The target was a MarR family transcriptional regulator from Bacilli.

Target sequence: MANSLSKPERQKLATWFRMVRFINQSNNHSNDFLKQFGLTVSQFDMLNQILLHQPLTQKELAEHLIISKGGISQMVKKLEDNGWITREKKATQKYLTLTLAGQQLMDKCQLQQARFQAAMFDGLSADENEALAQIVRKLNNQLKEKGVVHYVE

Starting minibinder: SEEEKEEMAKKASDLFMKAFKLTLQLLQMKSDIEAAGDNSEEAQKKLKKINAMLEVLYDQFEFLQNFETHKEILKEAKKELAKVEKQMKEN

Structure prediction before any mutation:
Amino acid sequence: MANSLSKPERQKLATWFRMVRFINQSNNHSNDFLKQFGLTVSQFDMLNQILLHQPLTQKELAEHLIISKGGISQMVKKLEDNGWITREKKATQKYLTLTLAGQQLMDKCQLQQARFQAAMFDGLSADENEALAQIVRKLNNQLKEKGVVHYVE
Amino acid sequence: SEEEKEEMAKKASDLFMKAFKLTLQLLQMKSDIEAAGDNSEEAQKKLKKINAMLEVLYDQFEFLQNFETHKEILKEAKKELAKVEKQMKEN
């Protein structure tokens, strides 16, 4: 094992960082955009997943989240305290749904955020966007084929 | 010389790894603030500082990925990483 990263290894990690930078900057811009609705991008993601999949348990919600899976219990409580979601007991489980206020909020912002987020790709031609999608799909498929990865300290 | 090239490649690798570790630490700090849901003015100031430090580190990755033999690039990267590390300790 070499004591240093090779140039190809540094180039591959730099590619990883370019993707991280894009996602991080995208979320920063979405946070600024969503301030007009009183939301962060993480709150929007959670409300959007509830909108699309309600009624659902908190475990099911965690499986759908795109942006962040940390602090889900805290965020659910915050959305509930804001009056945007509610819990209903059905049999032995509690299910999350949007309140009327939550639905009205999402009616105002869902399409606008989707268009804002899509516009972040306006610098790409259609061919470039398709090529990027194929490259990302290839990377994701490679991770699936390797299955569950166990990390040892 | 060949020895000088190897030594500078090792220094570039060490600085790249330091930038990598600092970036992961800053992203974790940002994630922790966001998960807490803290919208206070103090939390927003911290996020702004973290984002600024991340931009510095992103620039260093661009410089260091292609660095081969340039002493000036290594000196500047070392100074910038030290500044970020100091700023992280102050916050």

Every structure and binding outcome here was predicted computationally, and none was measured.

## Variant 1: L27I and E68V

Binder L27, in helix 1, rested against target V20, and loop residue E68 formed a salt bridge with target K7. When introduced into this binder, L27I and E68V impaired predicted binding. The complex could not be modelled reliably, so the new branching at position 27 and the lost charge at 68 both remained suspects. The starting design stayed the parent.

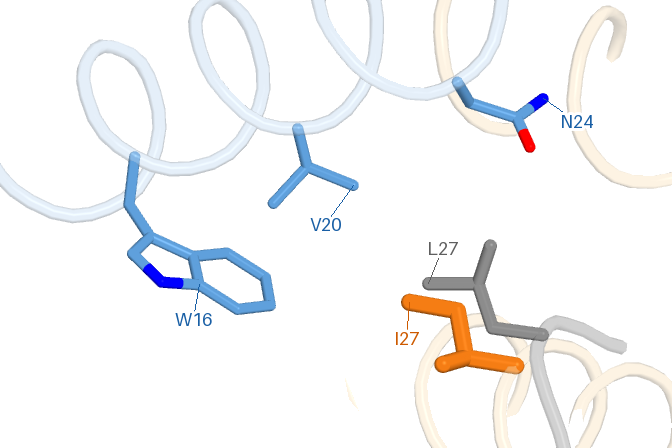
L27I, with the old side chain in gray, the new one in orange and target W16, V20 and N24 in blue. These views use one predicted model apiece and draw its polar contacts as dashes; the description keeps to bonds found in a majority of the models.

## Variant 2: K30Q and E62W

K30 in binder helix 1 hydrogen-bonded to target N24 and N28, while E62 in helix 2 paired with target R18. K30Q and E62W, when placed in the parent, shifted predicted binding unfavorably and were dropped. No dependable binding mode emerged, though disrupting either polar contact could have been responsible.

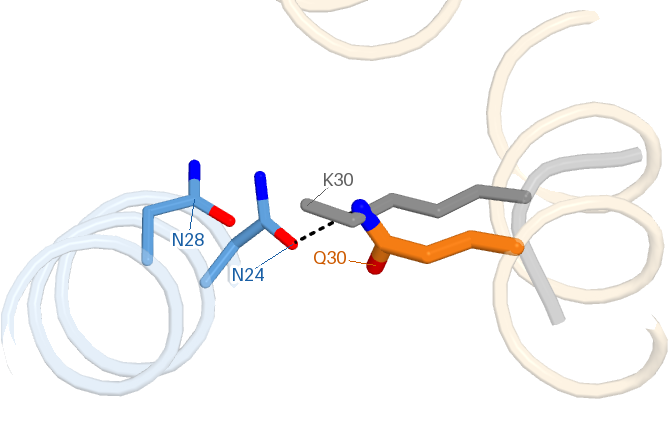
K30Q beside target N24 and N28.

## Variant 3: A35S

Binder A35, late in helix 1, grazed target G70, G71 and Q74. For this binder, A35S was predicted to be binding-neutral and was not kept. Serine brushed the same residues plus target S68, apparently finding no partner for its hydroxyl.

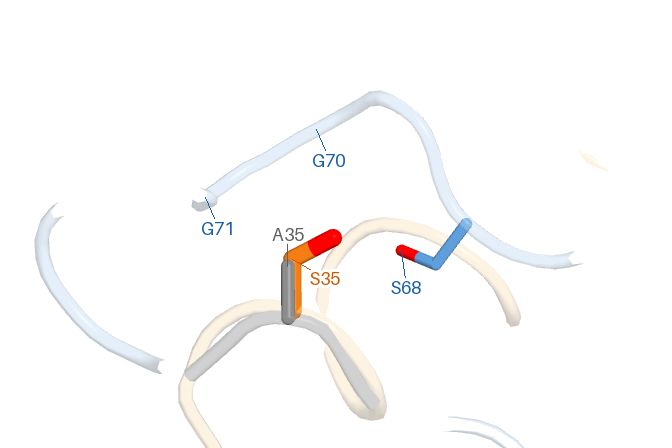
A35S near target S68, G70 and G71.

## Variant 4: F67R

F67, in the binder loop after helix 2, made only light contact with target R10. Introducing F67R had essentially no effect on predicted binding, so the parent stood. The arginine merely skimmed target K7, suggesting that neither side chain contributed much.

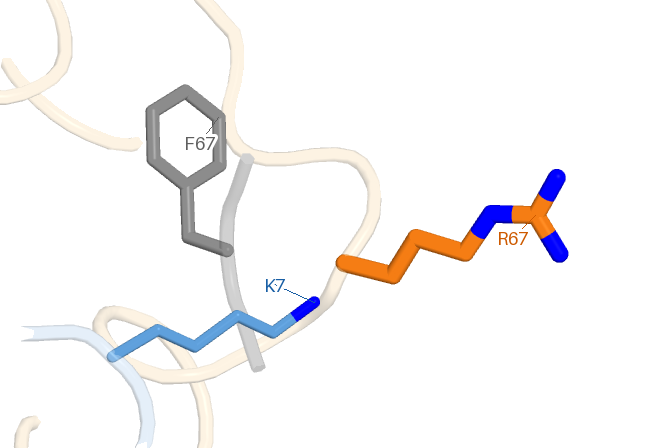
F67R next to target K7.

## Variant 5: Q65S

Q65 in binder helix 2 lay against target A14 and hydrogen-bonded to target R18. Placed in the parent, Q65S shifted predicted binding favorably and was carried forward. Serine hardly reached either residue, but binder F20 gained packing with target L13, and binder E62 with target R18. The benefit may have come from the surrounding interface settling differently.

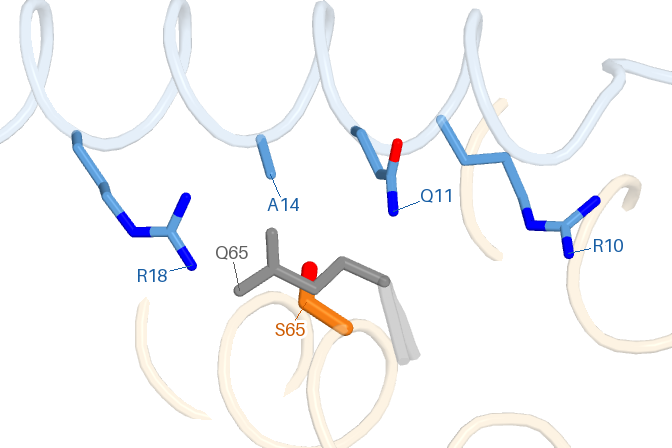
Q65S with target R10, Q11, A14 and R18.

## Variant 6: E34A

E34 in binder helix 1 sat at the fringe of target N31, S42 and M75. E34A hindered binding in the prediction and was discarded. Alanine stayed near S42 and M75 but no longer reached N31, while binder Y58 gained a hydrogen bond to target N24. These small changes did not clearly explain the loss.

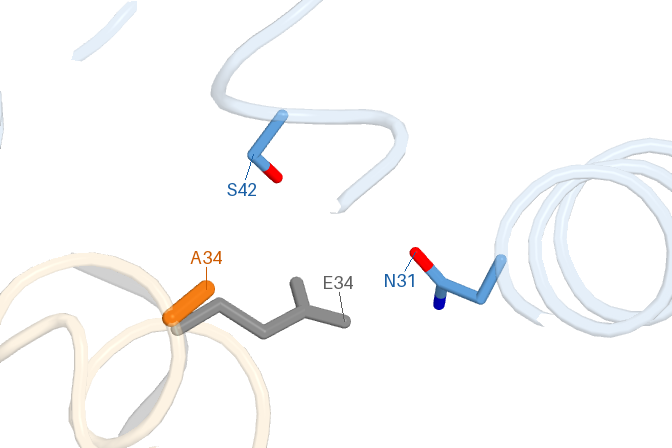
E34A near target N31 and S42.

## Variant 7: E55N

Binder E55, in helix 2, made a salt bridge with target R21 and a hydrogen bond to target Q25. When introduced, E55N impaired predicted binding and was not retained. Asparagine kept only a faint contact with Q25. Being shorter and uncharged, it probably could not replace either interaction.

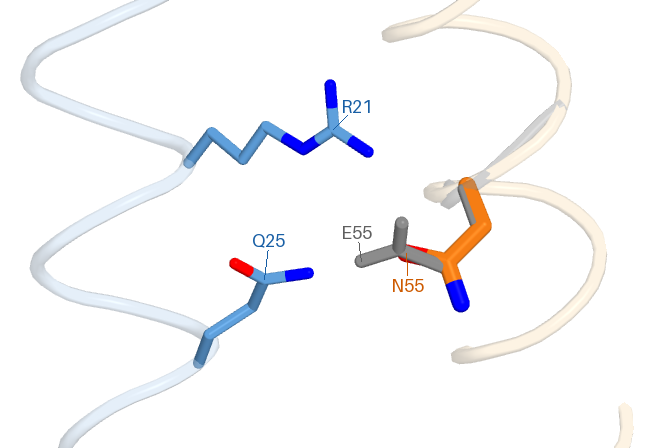
E55N facing target R21 and Q25.

## Variant 8: Q44K and N51G

In binder helix 2, Q44 lightly contacted target K35, and N51 grazed target N24 and N28. Together, Q44K and N51G shifted predicted binding sharply for the worse and were rejected. There was no trustworthy complex to inspect. Glycine may have destabilized the helix, or the new lysine may have repelled K35.

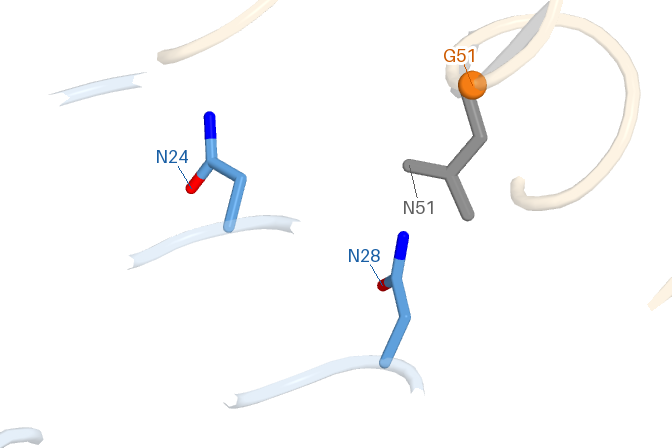
N51G beside target N24 and N28.

## Variant 9: L24V and E68W

L24 in binder helix 1 leaned on target W16, and in this parent the loop residue E68 paired with target R10. For this binder, L24V with E68W severely hindered predicted binding, and neither was kept. The binder could not be placed with confidence. Shorter hydrophobic reach and loss of the acid were both plausible causes.

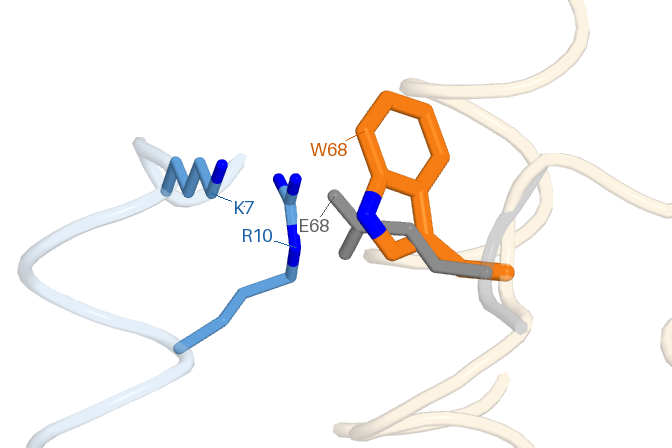
E68W with target K7 and R10.

## Variant 10: A19V and A35L

In binder helix 1, A19 just reached target F17, and A35 sat against target G71. Introducing A19V and A35L impaired modelled binding, leaving the parent unchanged. V19 made no consistent target contact, L35 still met G71, and binder F20 lost its packing with target L13. The added bulk seemed to offer little, although neither mutation was tested alone.

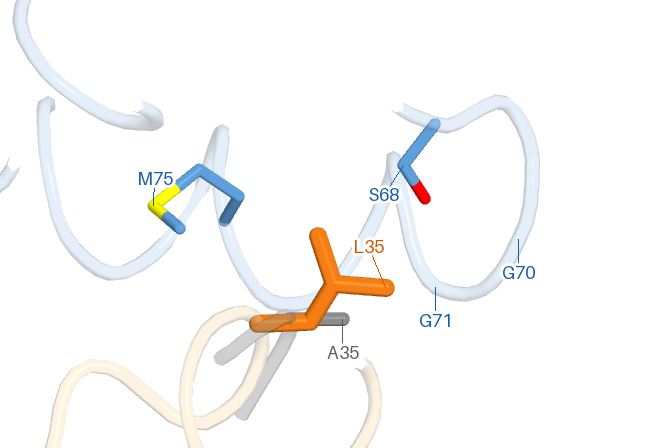
A35L among target S68, G70, G71 and M75.

## Variant 11: A36L and G37D

Binder A36, at the end of helix 1, skimmed target Q74, and G37 in the following loop skimmed target K78. A36L and G37D moved predicted binding in an unfavorable direction and were dropped. D37 nevertheless formed a salt bridge with K78, hydrogen-bonded to target Q43 and pressed against target M75, while L36 remained peripheral. Binder F20 lost its packing with target L13 and W16, so the gains at the loop may have come at the expense of the hydrophobic patch.

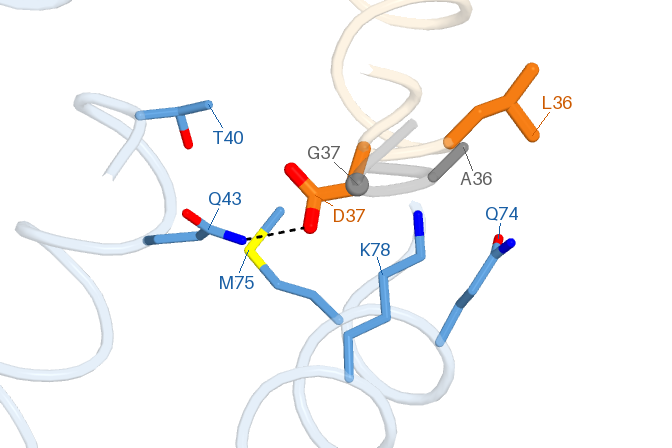
G37D and A36L with target T40, Q43, Q74, M75 and K78.

## Variant 12: Y58F and S65Q

In binder helix 2, Y58 lay along target R21, and S65 made slight contact with target A14 and R18. Y58F and S65Q, the latter restoring the starting glutamine, helped predicted binding and gave the new parent. F58 nestled against target F17, V20 and R21, and Q65 again met A14. Removing the hydroxyl plausibly suited the ring to this largely nonpolar surface, but no variant isolated Y58F.

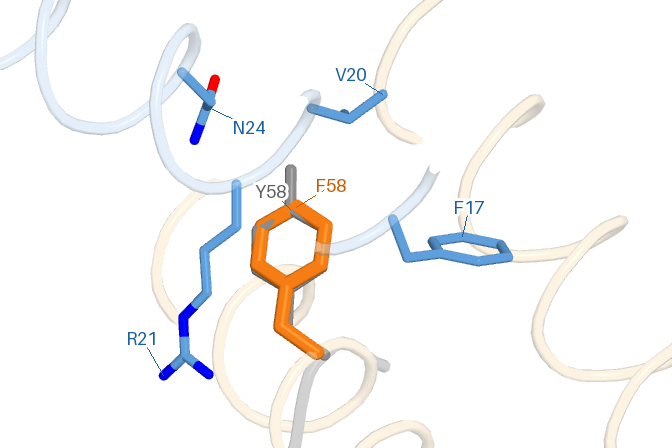
Y58F against target F17, V20, R21 and N24.

## Variant 13: G37Q and E55R

Binder G37 was still marginally in contact with target K78, and E55 still engaged target R21 and Q25. When introduced together, G37Q and E55R impaired predicted binding and were set aside. Q37 contacted target Q43, M75 and K78, but R55 found no stable partner, and binder N51 lost a hydrogen bond to target N28. A cost from reversing the charge opposite R21 would agree with E55N, though replacing the loop glycine may also have mattered.

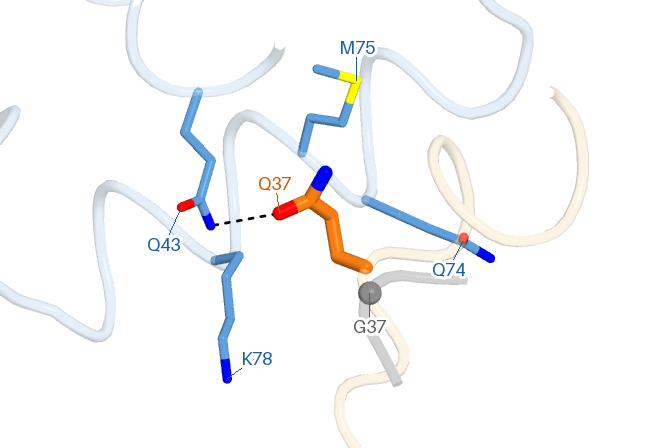
G37Q near target Q43, Q74, M75 and K78.

## Variant 14: F16W and A19W

In binder helix 1, F16 rested on target R10, and A19 lay at the edge of target F17. F16W and A19W, placed in the parent, caused a large unfavorable shift in predicted binding and were rejected. W16 contacted target L5 and L13, and W19 settled on F17, which binder F58 no longer packed against. Two large indoles may have crowded an already occupied surface.

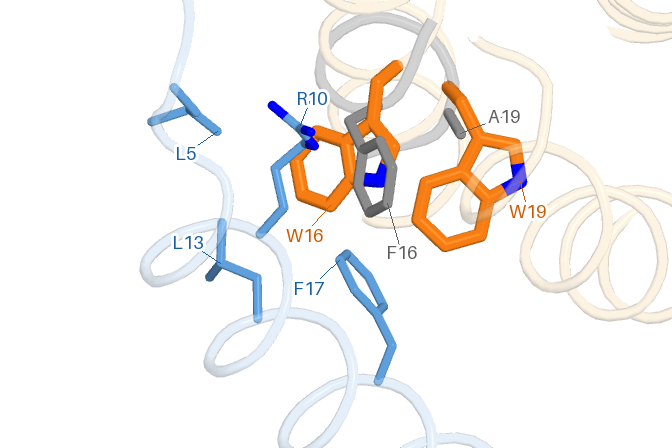
F16W and A19W with target L5, R10, L13 and F17.

## Variant 15: F20M

F20 in binder helix 1 covered target L13, W16 and F17. For this binder, F20M helped predicted binding and was carried forward. Methionine retained L13 and F17 but gave up W16. Elsewhere, hydrogen bonds appeared from the binder's L64 backbone to target R10 and from binder Q65 to target R18, although some packing was lost, including binder F58 with F17. A slimmer, flexible hydrophobe may have let both helices seat more comfortably.

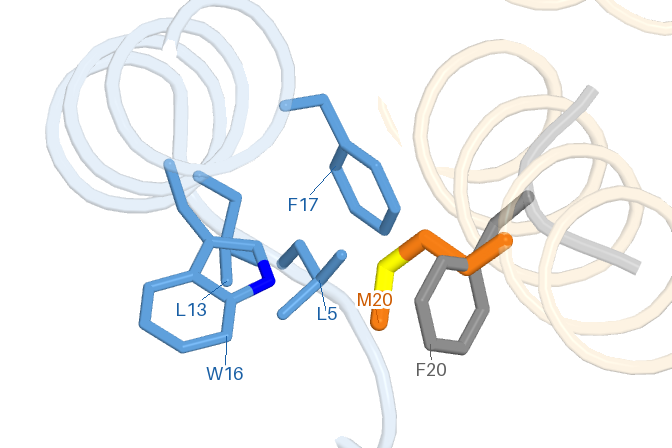
F20M beside target L5, L13, W16 and F17.

## Variant 16: F67A and E68D

In the binder loop, F67 brushed target R10, and E68 was now paired with target K7. Introducing F67A and E68D improved predicted binding, and both joined the parent. A67 remained a marginal contact, D68 formed a salt bridge with R10, and binder E62 regained packing with target R18. The shorter acid may have suited R10, or removing the ring may have freed the loop; the two effects were not separated.

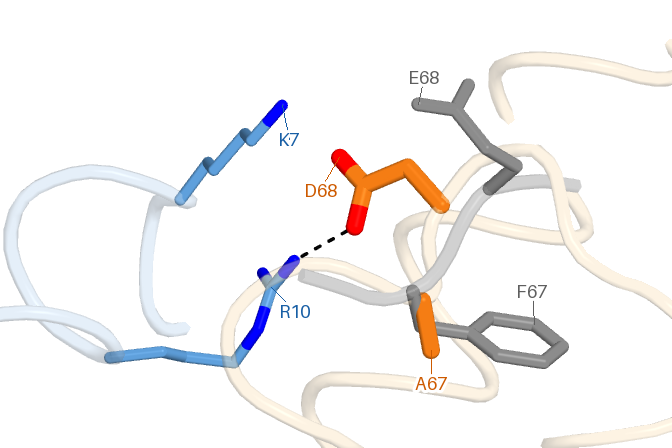
E68D and F67A near target K7 and R10.

## Variant 17: N66A

N66, at the end of binder helix 2, lay against target K7 and hydrogen-bonded to target Q11. N66A left predicted binding about where it was and was not adopted. Alanine kept only a glancing contact with K7, suggesting that the hydrogen bond brought little net benefit, as is common when water can compete.

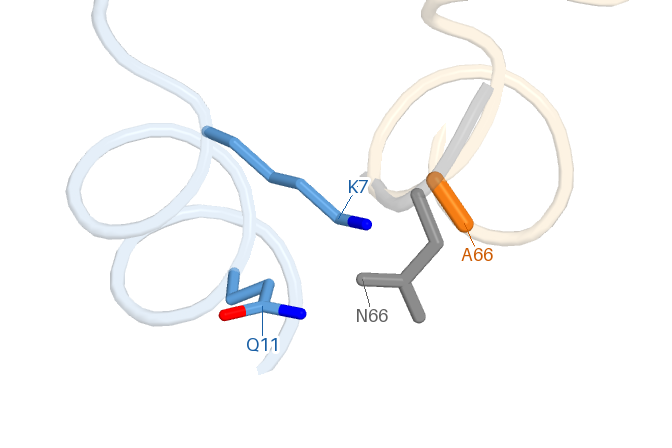
N66A with target K7 and Q11.

## What the predictions favor

The best design was variant 16, which carried F20M, Y58F, F67A and E68D and was predicted to bind far better than the start.

Final sequence: SEEEKEEMAKKASDLFMKAMKLTLQLLQMKSDIEAAGDNSEEAQKKLKKINAMLEVLFDQFEFLQNADTHKEILKEAKKELAKVEKQMKEN

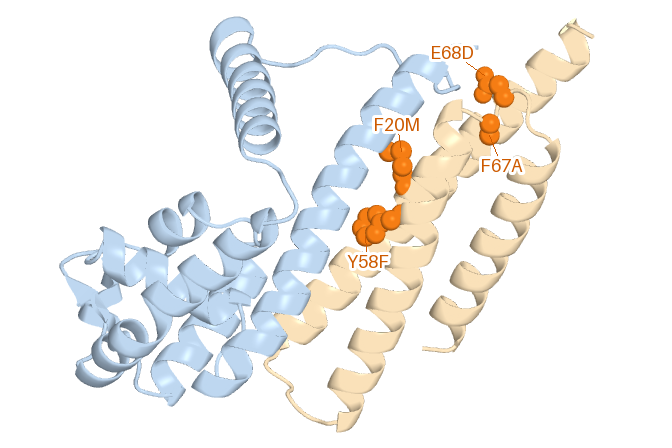
The final complex, with the target in pale blue, the binder in pale orange and side chains that differ from the start as orange spheres.

The predictions favor a hydrophobic center with moderately sized side chains. In the final model, binder F16, M17, M20, T23, F58 and F61 covered target L5, L13, A14, F17 and V20. Methionine was preferred to phenylalanine at position 20, and phenylalanine at 58 was favored as part of a pair.

Around that center, the target's arginines call for acids. Binder E55 and D59 paired with target R21, E62 with target R18, and D68 with target R10. Every variant that removed one of these charges ranked worse, although only position 55 was tested alone and 59 was never changed. Hydrogen bonds completed the interface, from binder S13 to the target L5 backbone, from K30 to target N24 and N28, and from N51 to N28. Binder E34 also appears worth keeping despite its sparse contacts.

Binder positions 65 to 67 tolerated smaller residues, and position 35 accepted serine. The predictions argue against paired tryptophans at 16 and 19 and, less directly, against glycine at 51, β-branched replacements for L24 or L27, and added bulk at 35 to 37, all of which were tested only in double mutants. New contacts toward target Q43 and K78 never came with better predicted binding, so the hydrophobic center and its surrounding salt bridges deserve priority.